A minibinder against pteridine reductase

The target was pteridine reductase from Pseudomonadota, with the sequence: MDKTALITGAAHRIGAQIVRTLHAAGYRVAVHYNTSRVQAEKLSAELNAQRPASAIAIPGDLTTSDFASKLVAVVSGKWGRLDVLINNAALYQPSDPDSADCAQWDTIIATNLRAPYLLSTAALPWLRRSTGVIINLTDIYALRPQFGYAAYCASKAGLVGLTKAMALDLAPQVRVNGIAPGPILWATDDNPKHRAAVIEKTPLGRLGTTTDIAAAVRYLADAPYVTGQILEVDGGRSIVI

The starting design was a 78-residue minibinder: SSYDFMTIEELKAEIAKLKRAIDGNGDDPDLLDELYPTSGANLDDEEAKENRKRALELLKARYARLKATLARKEREGQ

Predicted structure:
Amino acid sequence: MDKTALITGAAHRIGAQIVRTLHAAGYRVAVHYNTSRVQAEKLSAELNAQRPASAIAIPGDLTTSDFASKLVAVVSGKWGRLDVLINNAALYQPSDPDSADCAQWDTIIATNLRAPYLLSTAALPWLRRSTGVIINLTDIYALRPQFGYAAYCASKAGLVGLTKAMALDLAPQVRVNGIAPGPILWATDDNPKHRAAVIEKTPLGRLGTTTDIAAAVRYLADAPYVTGQILEVDGGRSIVI
Amino acid sequence: SSYDFMTIEELKAEIAKLKRAIDGNGDDPDLLDELYPTSGANLDDEEAKENRKRALELLKARYARLKATLARKEREGQ
């Protein structure tokens, strides 16, 4: 019986590569997206052309408190199981240190921290039945913060804590781990001097790739003695910054 | 908010730096990133553009607050 994975924020970049990697490993994949409908539907169509009925694209806004249970119900209703939950969706924004923006704070927290919590809770009955796994995409900035990003950094630090707390609470049936990406992608034409400075402070001397993150997902999905861990996939950057 | 902890000379130096970034409309990405990092890994082009826009808005707000603090300190002889 084919295993099933739900990946949030899965229409492009890291999320899409996780989807492709798990699908190639035989998973049926649920591609959650908020606004990137064309990309999510294109990815799902491509995967369904490889194996019929193996992918579904599901829209929704993770900031609404009842969406997590609805999202899990769609996946479990479609395939009758859930083996892997990947909390990848995130909002990355600078915040003003001199003036609190409560709406921005709430949106960042709801997307990056509360949604993983609500999704994990909603998925738990299914994950327990399948002896499944939760993998949270954190960020090396969770514990090595970036100037100007206090709300974002707090949300990712909170997700590290949530990962460890849920690993403790959900053992032994469900493993819970995190992946902290370092510099994996760089926007076209975006500040080549900053890119070079980031690479200089990266011991492996290069950017990673979305494949590096997806390989870590595959490892953690199949690693029965690993729970409560945050794996930095960052070329060593976190030990230098 | 207030920047009363800064000296007049510190305020002037910071204001000058912010003014260069603002007058350039964020076209000097090294200066923009020094002040408010907006470039970075794991963003697509549209997200990077949006973050540059947000950072520039934050720099303009900080600039206005620093200028108000400087004007007050110069009136009061501080």

The site consisted mostly of target loops. One stretch ran from Tyr92 and Pro94 to the acidic Asp96 and Asp98, another from Gln146 to Tyr149, and a third from Gly182 to Asn191, leading into a helix bearing Lys193 and His194. The target's Arg13 and Ile14 also bordered the site. The binder met this surface mainly with its second helix, its third helix and the long loop between them.

Nothing was measured at the bench, and all structures and outcomes described here came from computational prediction. Each candidate was made from the baseline, the best design up to that point, and compared with it.

1. The first candidate was G40S+N51D. In the binder's loop, Gly40 grazed the target's Leu185 and Trp186, while Asn51, in the third helix, hydrogen-bonded to the backbone of target Tyr92 and rested against Pro94. Predicted binding after the pair was greatly reduced, and the baseline stood. The candidate could not be placed reliably on the target. Aspartate lacks the amide group with which asparagine donates a hydrogen bond, and serine restricts a backbone more than glycine does, so either substitution could have been responsible.

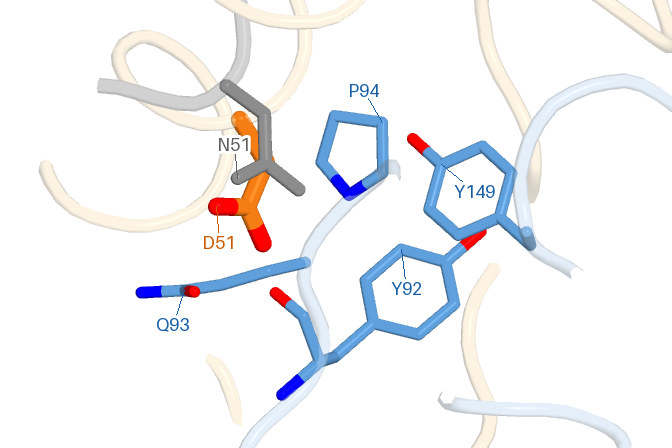
N51D is shown near target Tyr92, Gln93, Pro94 and Tyr149, with the old side chain gray, the new one orange and the target's residues blue. In every panel, a dashed line is a polar contact in that particular model; the description keeps to bonds found in a majority of the models.

2. In S1D+N42A, the binder's terminal Ser1 had no lasting target contact, and Asn42, in the loop, lay against target Ile14. The model suggested that this binder might well bind less avidly, and it was set aside. No dependable pose emerged. Shortening residue 42 may have removed useful packing, although the new charge at position 1 was not tested separately.

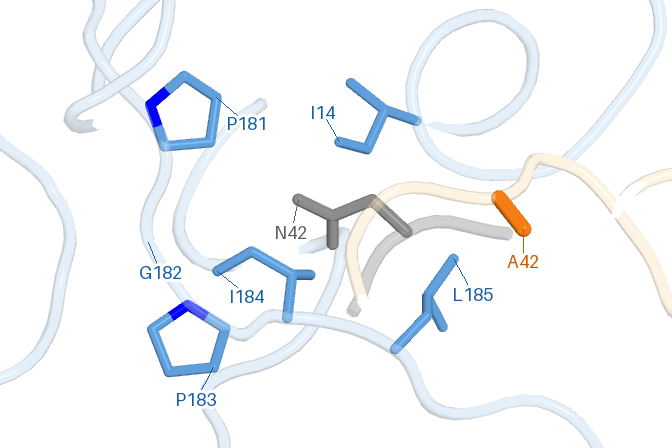
N42A is shown near target Ile14 and Pro181 to Leu185, with the candidate laid onto the earlier design's pose.

3. P37L+N51A replaced the loop's Pro37, which packed against target Gln146 and Phe147 and made a backbone hydrogen bond to Tyr149, along with Asn51, the partner of target Tyr92. The predicted interaction suffered, so the starting design remained the baseline. The binding geometry was again uncertain. Losing proline could have loosened the loop, and alanine cannot supply a side-chain hydrogen bond.

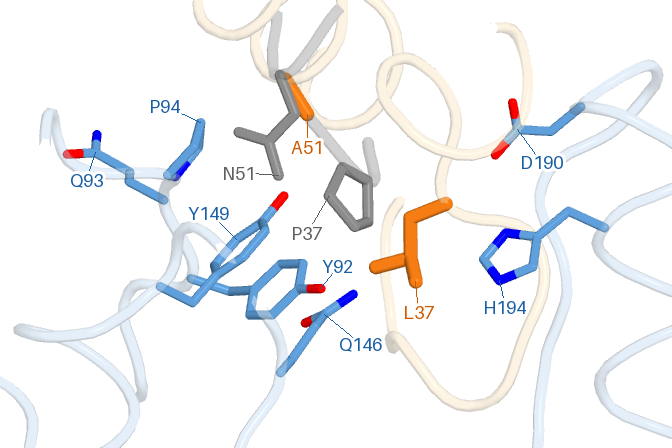
P37L+N51A is shown near target Tyr92, Pro94, Gln146 and Tyr149, with the candidate laid onto the earlier design's pose.

4. L58I altered a third-helix leucine that lay across the target's Pro94, Ser95 and Asp96. The substitution was expected to improve binding, and this candidate became the baseline. Ile58 kept the same partners. Elsewhere, binder Tyr36 gained packing on target Pro94 and a hydrogen bond to the Ser95 backbone, and the backbone of binder Gly40 bonded to target Asp190. Isoleucine has the volume of leucine but branches nearer the main chain, which perhaps let the helix and loop settle more closely.

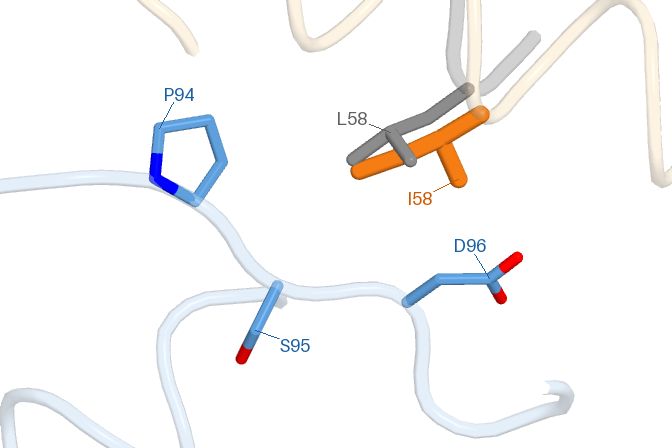
L58I is shown beside target Pro94, Ser95 and Asp96.

5. E47G removed a third-helix glutamate that formed a salt bridge with target Arg13. Computed binding after the substitution was about unchanged, and the baseline was kept. Gly47 made no persistent contact, and the binder's loop lost contacts with target Asp190 and Leu185. The salt bridge therefore seemed dispensable, as ion pairs competing with water often are.

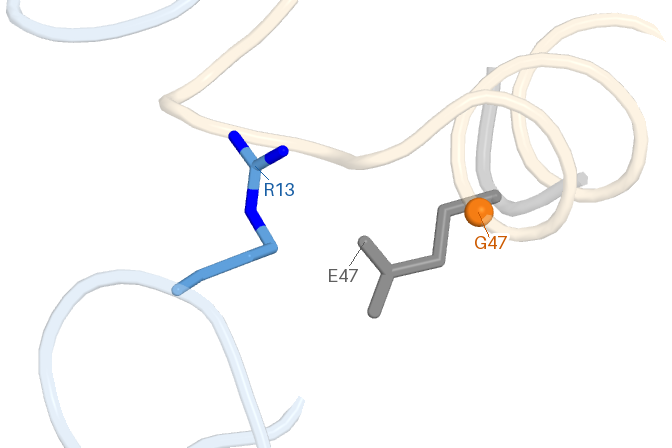
E47G is shown beside target Arg13.

6. N51Q+I58W enlarged two residues of the third helix: Asn51, bonded to the backbone of target Tyr92, and Ile58, seated on target Pro94 to Asp96. The binder was predicted to bind far less avidly and was not carried forward. It had no trustworthy pose. Glutamine may have overreached the backbone partner, or tryptophan may have been too bulky for its seat. Every replacement of Asn51 had now accompanied a decline, though always alongside another substitution.

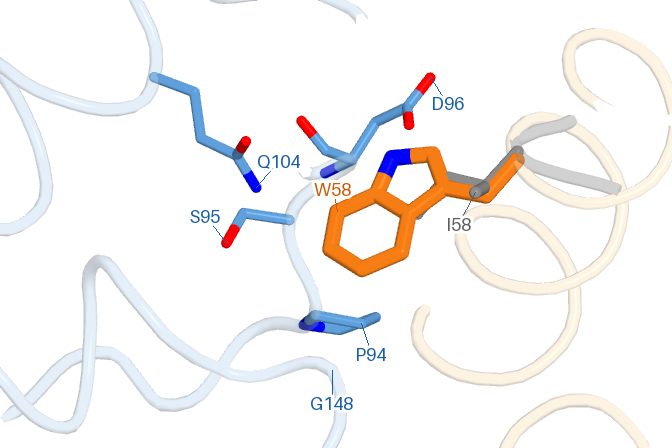
I58W is shown near target Pro94, Ser95, Asp96, Gln104 and Gly148, with the candidate laid onto the earlier design's pose.

7. In L43M+A61F, the loop's Leu43 packed on target Tyr92 and shared a main-chain hydrogen bond with Ala187, while the third helix's Ala61 just reached target Asp96. The modelled interaction was essentially unaffected, and the baseline did not change. Met43 preserved the Tyr92 packing without the hydrogen bond, and binder Ser39 lost touch with target Asp190. Phe61 made no more contact than alanine had, suggesting that its ring found no surface to cover.

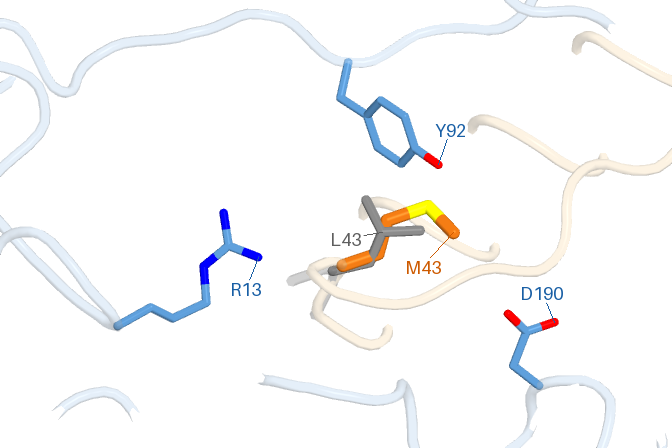
L43M is shown among target Arg13, Tyr92 and Asp190.

8. E10Q+E34M replaced glutamates in the binder's first and second helices, neither of which had a steady partner on the target. The pair was expected to improve binding greatly, and it entered the baseline. Gln10 stayed clear of the target, but Met34 packed against target Phe147, Gly148 and Tyr149, and its backbone hydrogen-bonded to Tyr149. The pose shifted, bringing binder Asp30 and Leu31 onto target Phe147 and binder Leu32 onto target His194. Binder Pro29 left target Asn191, and Asp30 no longer packed on target Lys193. A flexible, nonpolar methionine plausibly suited this aromatic patch better than a carboxylate, which is costly to strip of water. The contacts pointed to Met34, but neither substitution was tested alone.

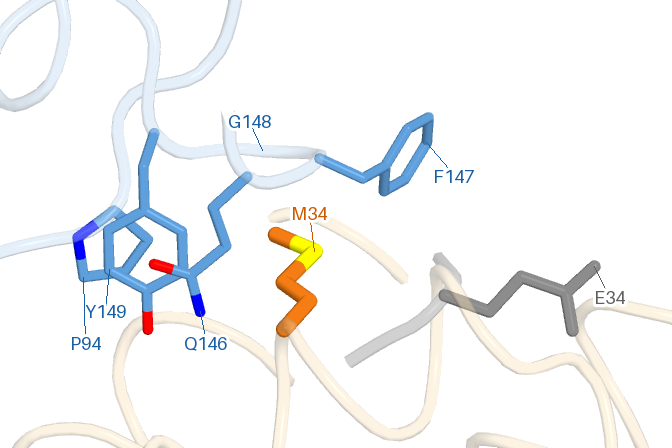
E34M is shown near target Pro94 and Gln146 to Tyr149, with the earlier binder laid onto the candidate's pose.

9. L32I+E47V changed the second helix's Leu32, which now lay against target Asn191, Lys193 and His194, and Glu47, still paired with target Arg13. Predicted binding after the pair was much the same, so neither was retained. Ile32 kept only His194, Val47 brushed target Tyr92, and binder Asp33 lost its links to target His194 and Arg237. New hydrogen bonds from binder Thr38 and Ser39 to target Tyr141 and Tyr152, respectively, may have compensated. Once more the Glu47 salt bridge appeared unnecessary.

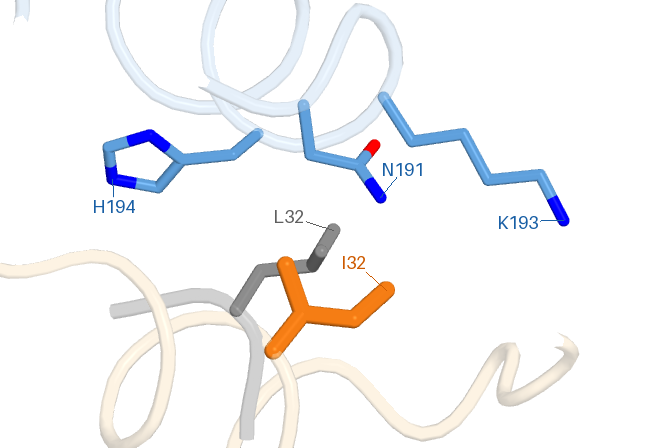
L32I is shown beside target Asn191, Lys193 and His194.

10. K49M+I58R involved the third helix's Lys49, in marginal contact with target Asp189, and Ile58, on target Pro94 to Asp96. The prediction was that this binder might well bind less avidly, and the baseline stood. Met49 remained marginal. Arg58 kept only the Asp96 contact, and binder Ala55 came away from target Pro94. Although the nearby acid might seem to invite arginine, compact nonpolar packing on the proline was probably worth more. A contribution from K49M could not be excluded.

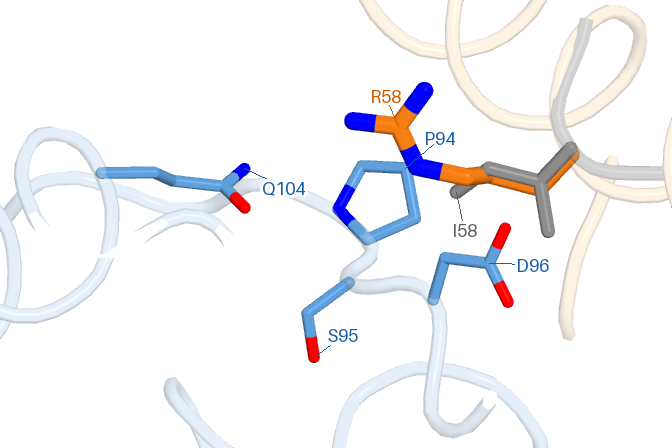
I58R is shown near target Pro94, Ser95, Asp96 and Gln104.

11. In D30E+G40A, binder Asp30 rested on target Phe147, and binder Gly40 shared a main-chain hydrogen bond with target Gly182. The computed interaction was more or less unaffected, and the pair was left behind. Glu30 stayed on Phe147, while Ala40 packed against target Pro181 in place of the hydrogen bond. There seemed to be room for a methyl group at position 40 in this pose.

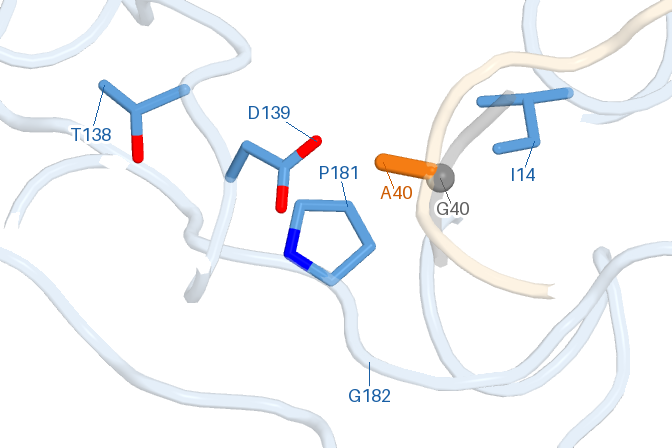
G40A is shown near target Ile14, Asp139, Pro181 and Gly182.

12. N42L+E50A replaced the loop's Asn42, which packed on target Arg13, bonded to it through the main chain and also hydrogen-bonded to the Ile14 backbone. The third helix's Glu50 had no regular target contact. The pair was expected to improve binding and was adopted into the baseline. Leu42 kept the backbone bond to Arg13 and packed on target Tyr92, while Ala50 remained out of contact. Binder Ser39 also reached Tyr92, binder Leu43 moved from Tyr92 to target His12, and binder Asp45 lost its bond to the backbone of target Thr188. Covering the tyrosine ring with leucine may have outweighed the lost polar contacts, consistent with the earlier decline when residue 42 was shortened. Alanine's preference for helices could also have helped at position 50.

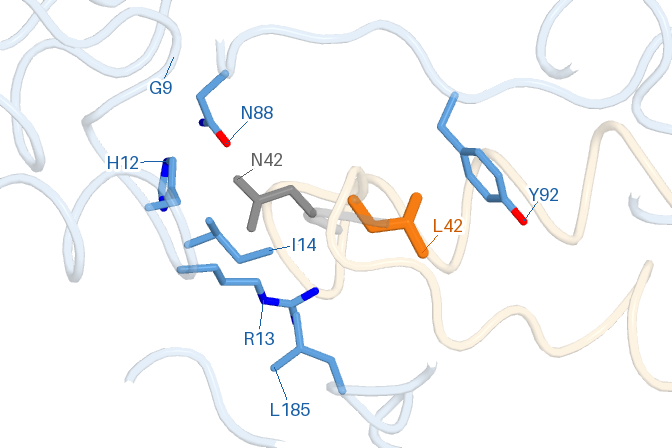
N42L is shown among target His12, Arg13, Ile14, Tyr92 and Leu185.

13. L32P+R52L changed binder Leu32, packed against target Asn191, Lys193 and His194, and the third helix's Arg52, which formed a salt bridge with target Asp189. Predicted binding after the pair was sharply reduced, and the baseline was kept. Neither new residue held a target contact. Despite some new packing elsewhere, binder Asp30 left target Phe147 and binder Asp33 lost its bond to target His194. Proline, lacking a backbone amide hydrogen, probably distorted the second helix, though the missing salt bridge may have mattered too.

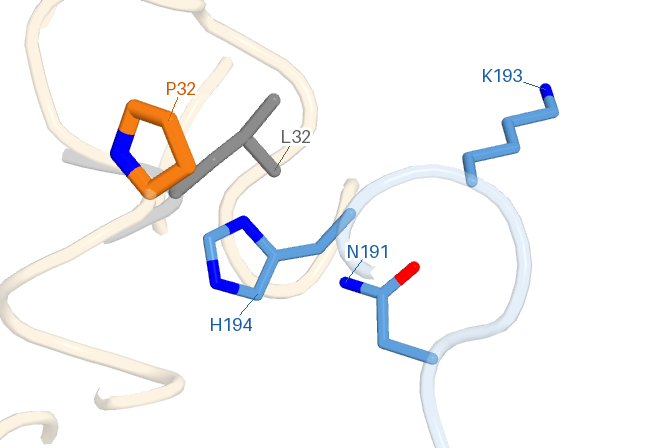
L32P is shown beside target Asn191, Lys193 and His194.

14. A48I enlarged a third-helix alanine that only skimmed target Ala187. The binder was predicted to bind much as before, and the substitution was not kept. Ile48 packed against target Leu185 and Ala187. Nonpolar bulk apparently fitted there, but the contacts did not explain why it brought no gain.

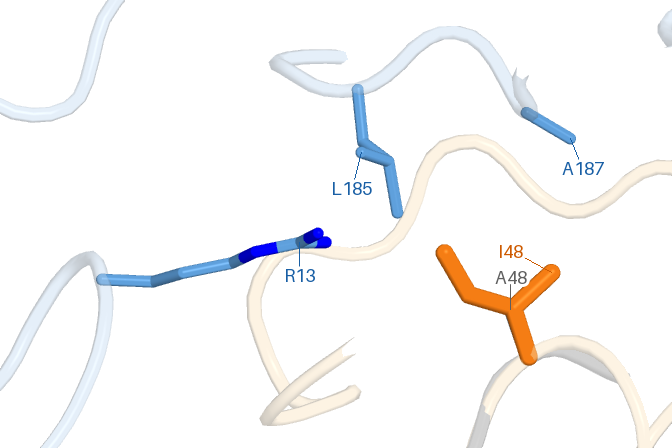
A48I is shown near target Arg13, Leu185 and Ala187.

15. A41M lengthened a loop alanine that lay on target Tyr92. The predicted interaction was largely unaffected, leaving the baseline in place. Met41 retained Tyr92 and also reached target Ala90. The extra packing may have been offset by the cost of immobilizing a flexible side chain.

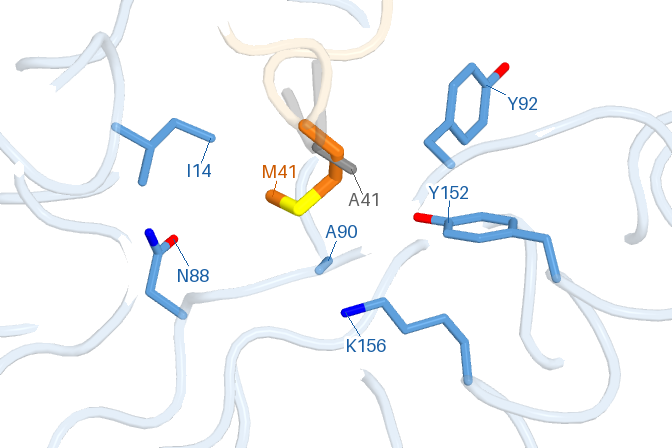
A41M is shown among target Ile14, Asn88, Ala90, Tyr92 and Tyr152.

16. R62I replaced a third-helix arginine that made only slight contact with target Asp98. It was expected to weaken binding greatly and was discarded. Ile62 packed on target Asp96, and the pose shifted. Binder Glu14 reached target Phe147 and binder Leu59 reached target Pro94, but binder Asp30 and Leu31 left Phe147, and binder Tyr3 lost its hydrogen bond to target Asp98. The arginine may have helped orient the binder through its charge near the acidic loop, a role that direct contacts would understate.

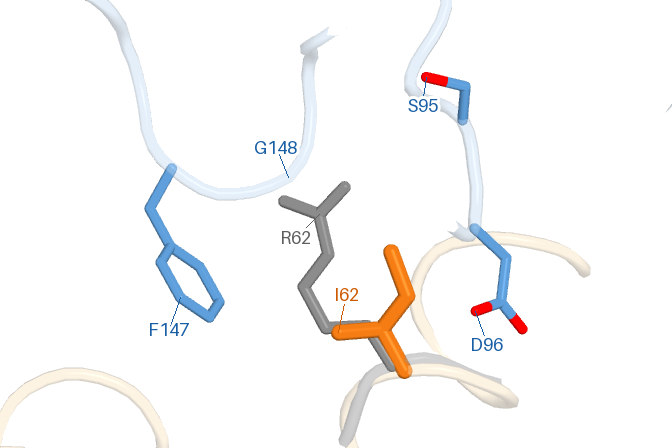
R62I is shown near target Ser95, Asp96, Phe147 and Gly148, with the earlier binder laid onto the candidate's pose.

17. D30E, now on its own, lengthened the second-helix aspartate resting on target Phe147. Computed binding after the substitution was reduced, and the baseline stood. Glu30 still packed on Phe147, while binder Leu43 lost target His12 and binder Asp45 gained packing on target Thr188. These small changes offered no clear explanation. The same substitution had been neutral alongside G40A in an earlier baseline, so its effect seemed to depend on context.

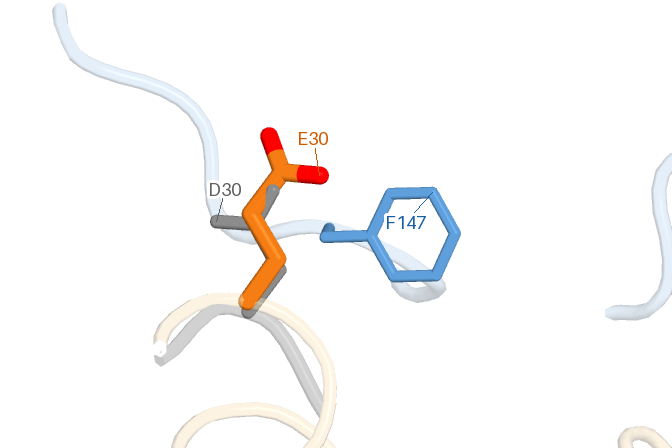
D30E is shown beside target Phe147.

The best design was the twelfth candidate, which carried E10Q+E34M+N42L+E50A+L58I. It was predicted to bind far better than the starting design, with a confidently modelled interface. Its sequence was: SSYDFMTIEQLKAEIAKLKRAIDGNGDDPDLLDMLYPTSGALLDDEEAKANRKRALEILKARYARLKATLARKEREGQ

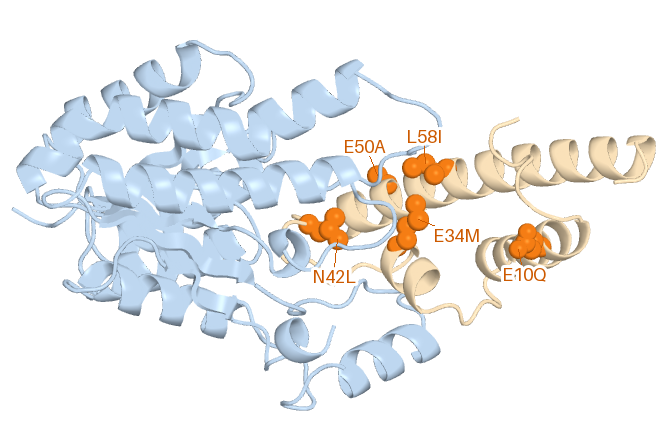
The final complex is shown with the target pale blue, the binder pale orange and the side chains that differ from the start as orange spheres.

The predictions favored a binder that covered the target's ring-bearing patches with medium-sized nonpolar side chains. Met34 lay on target Phe147 to Tyr149, supported by binder Asp30 and Leu31. Leu42 joined its loop neighbors on target Tyr92, Ile58 sat on target Pro94 to Asp96, and Leu32 lay against target His194. Of these, only Ile58 was shown to help in isolation.

Among the binder's polar residues, the predictions favored keeping Asn51 for the target's Tyr92 backbone, and Arg62 near target Asp96 and Asp98. The final model also paired binder Arg65 with those acids, binder Arg52 with target Asp189, and binder Asp33 and Asp45 with target Arg237 and Arg13, respectively. The salt bridge from binder Glu47 was dispensable, and extra bulk at binder positions 41, 48 and 61 brought no evident benefit. The predictions argued against isoleucine at 62 and glutamate at 30 and, on the less direct evidence of paired substitutions, against proline at 32, alanine at 42, tryptophan or arginine at 58, and replacing Pro37 or Asn51.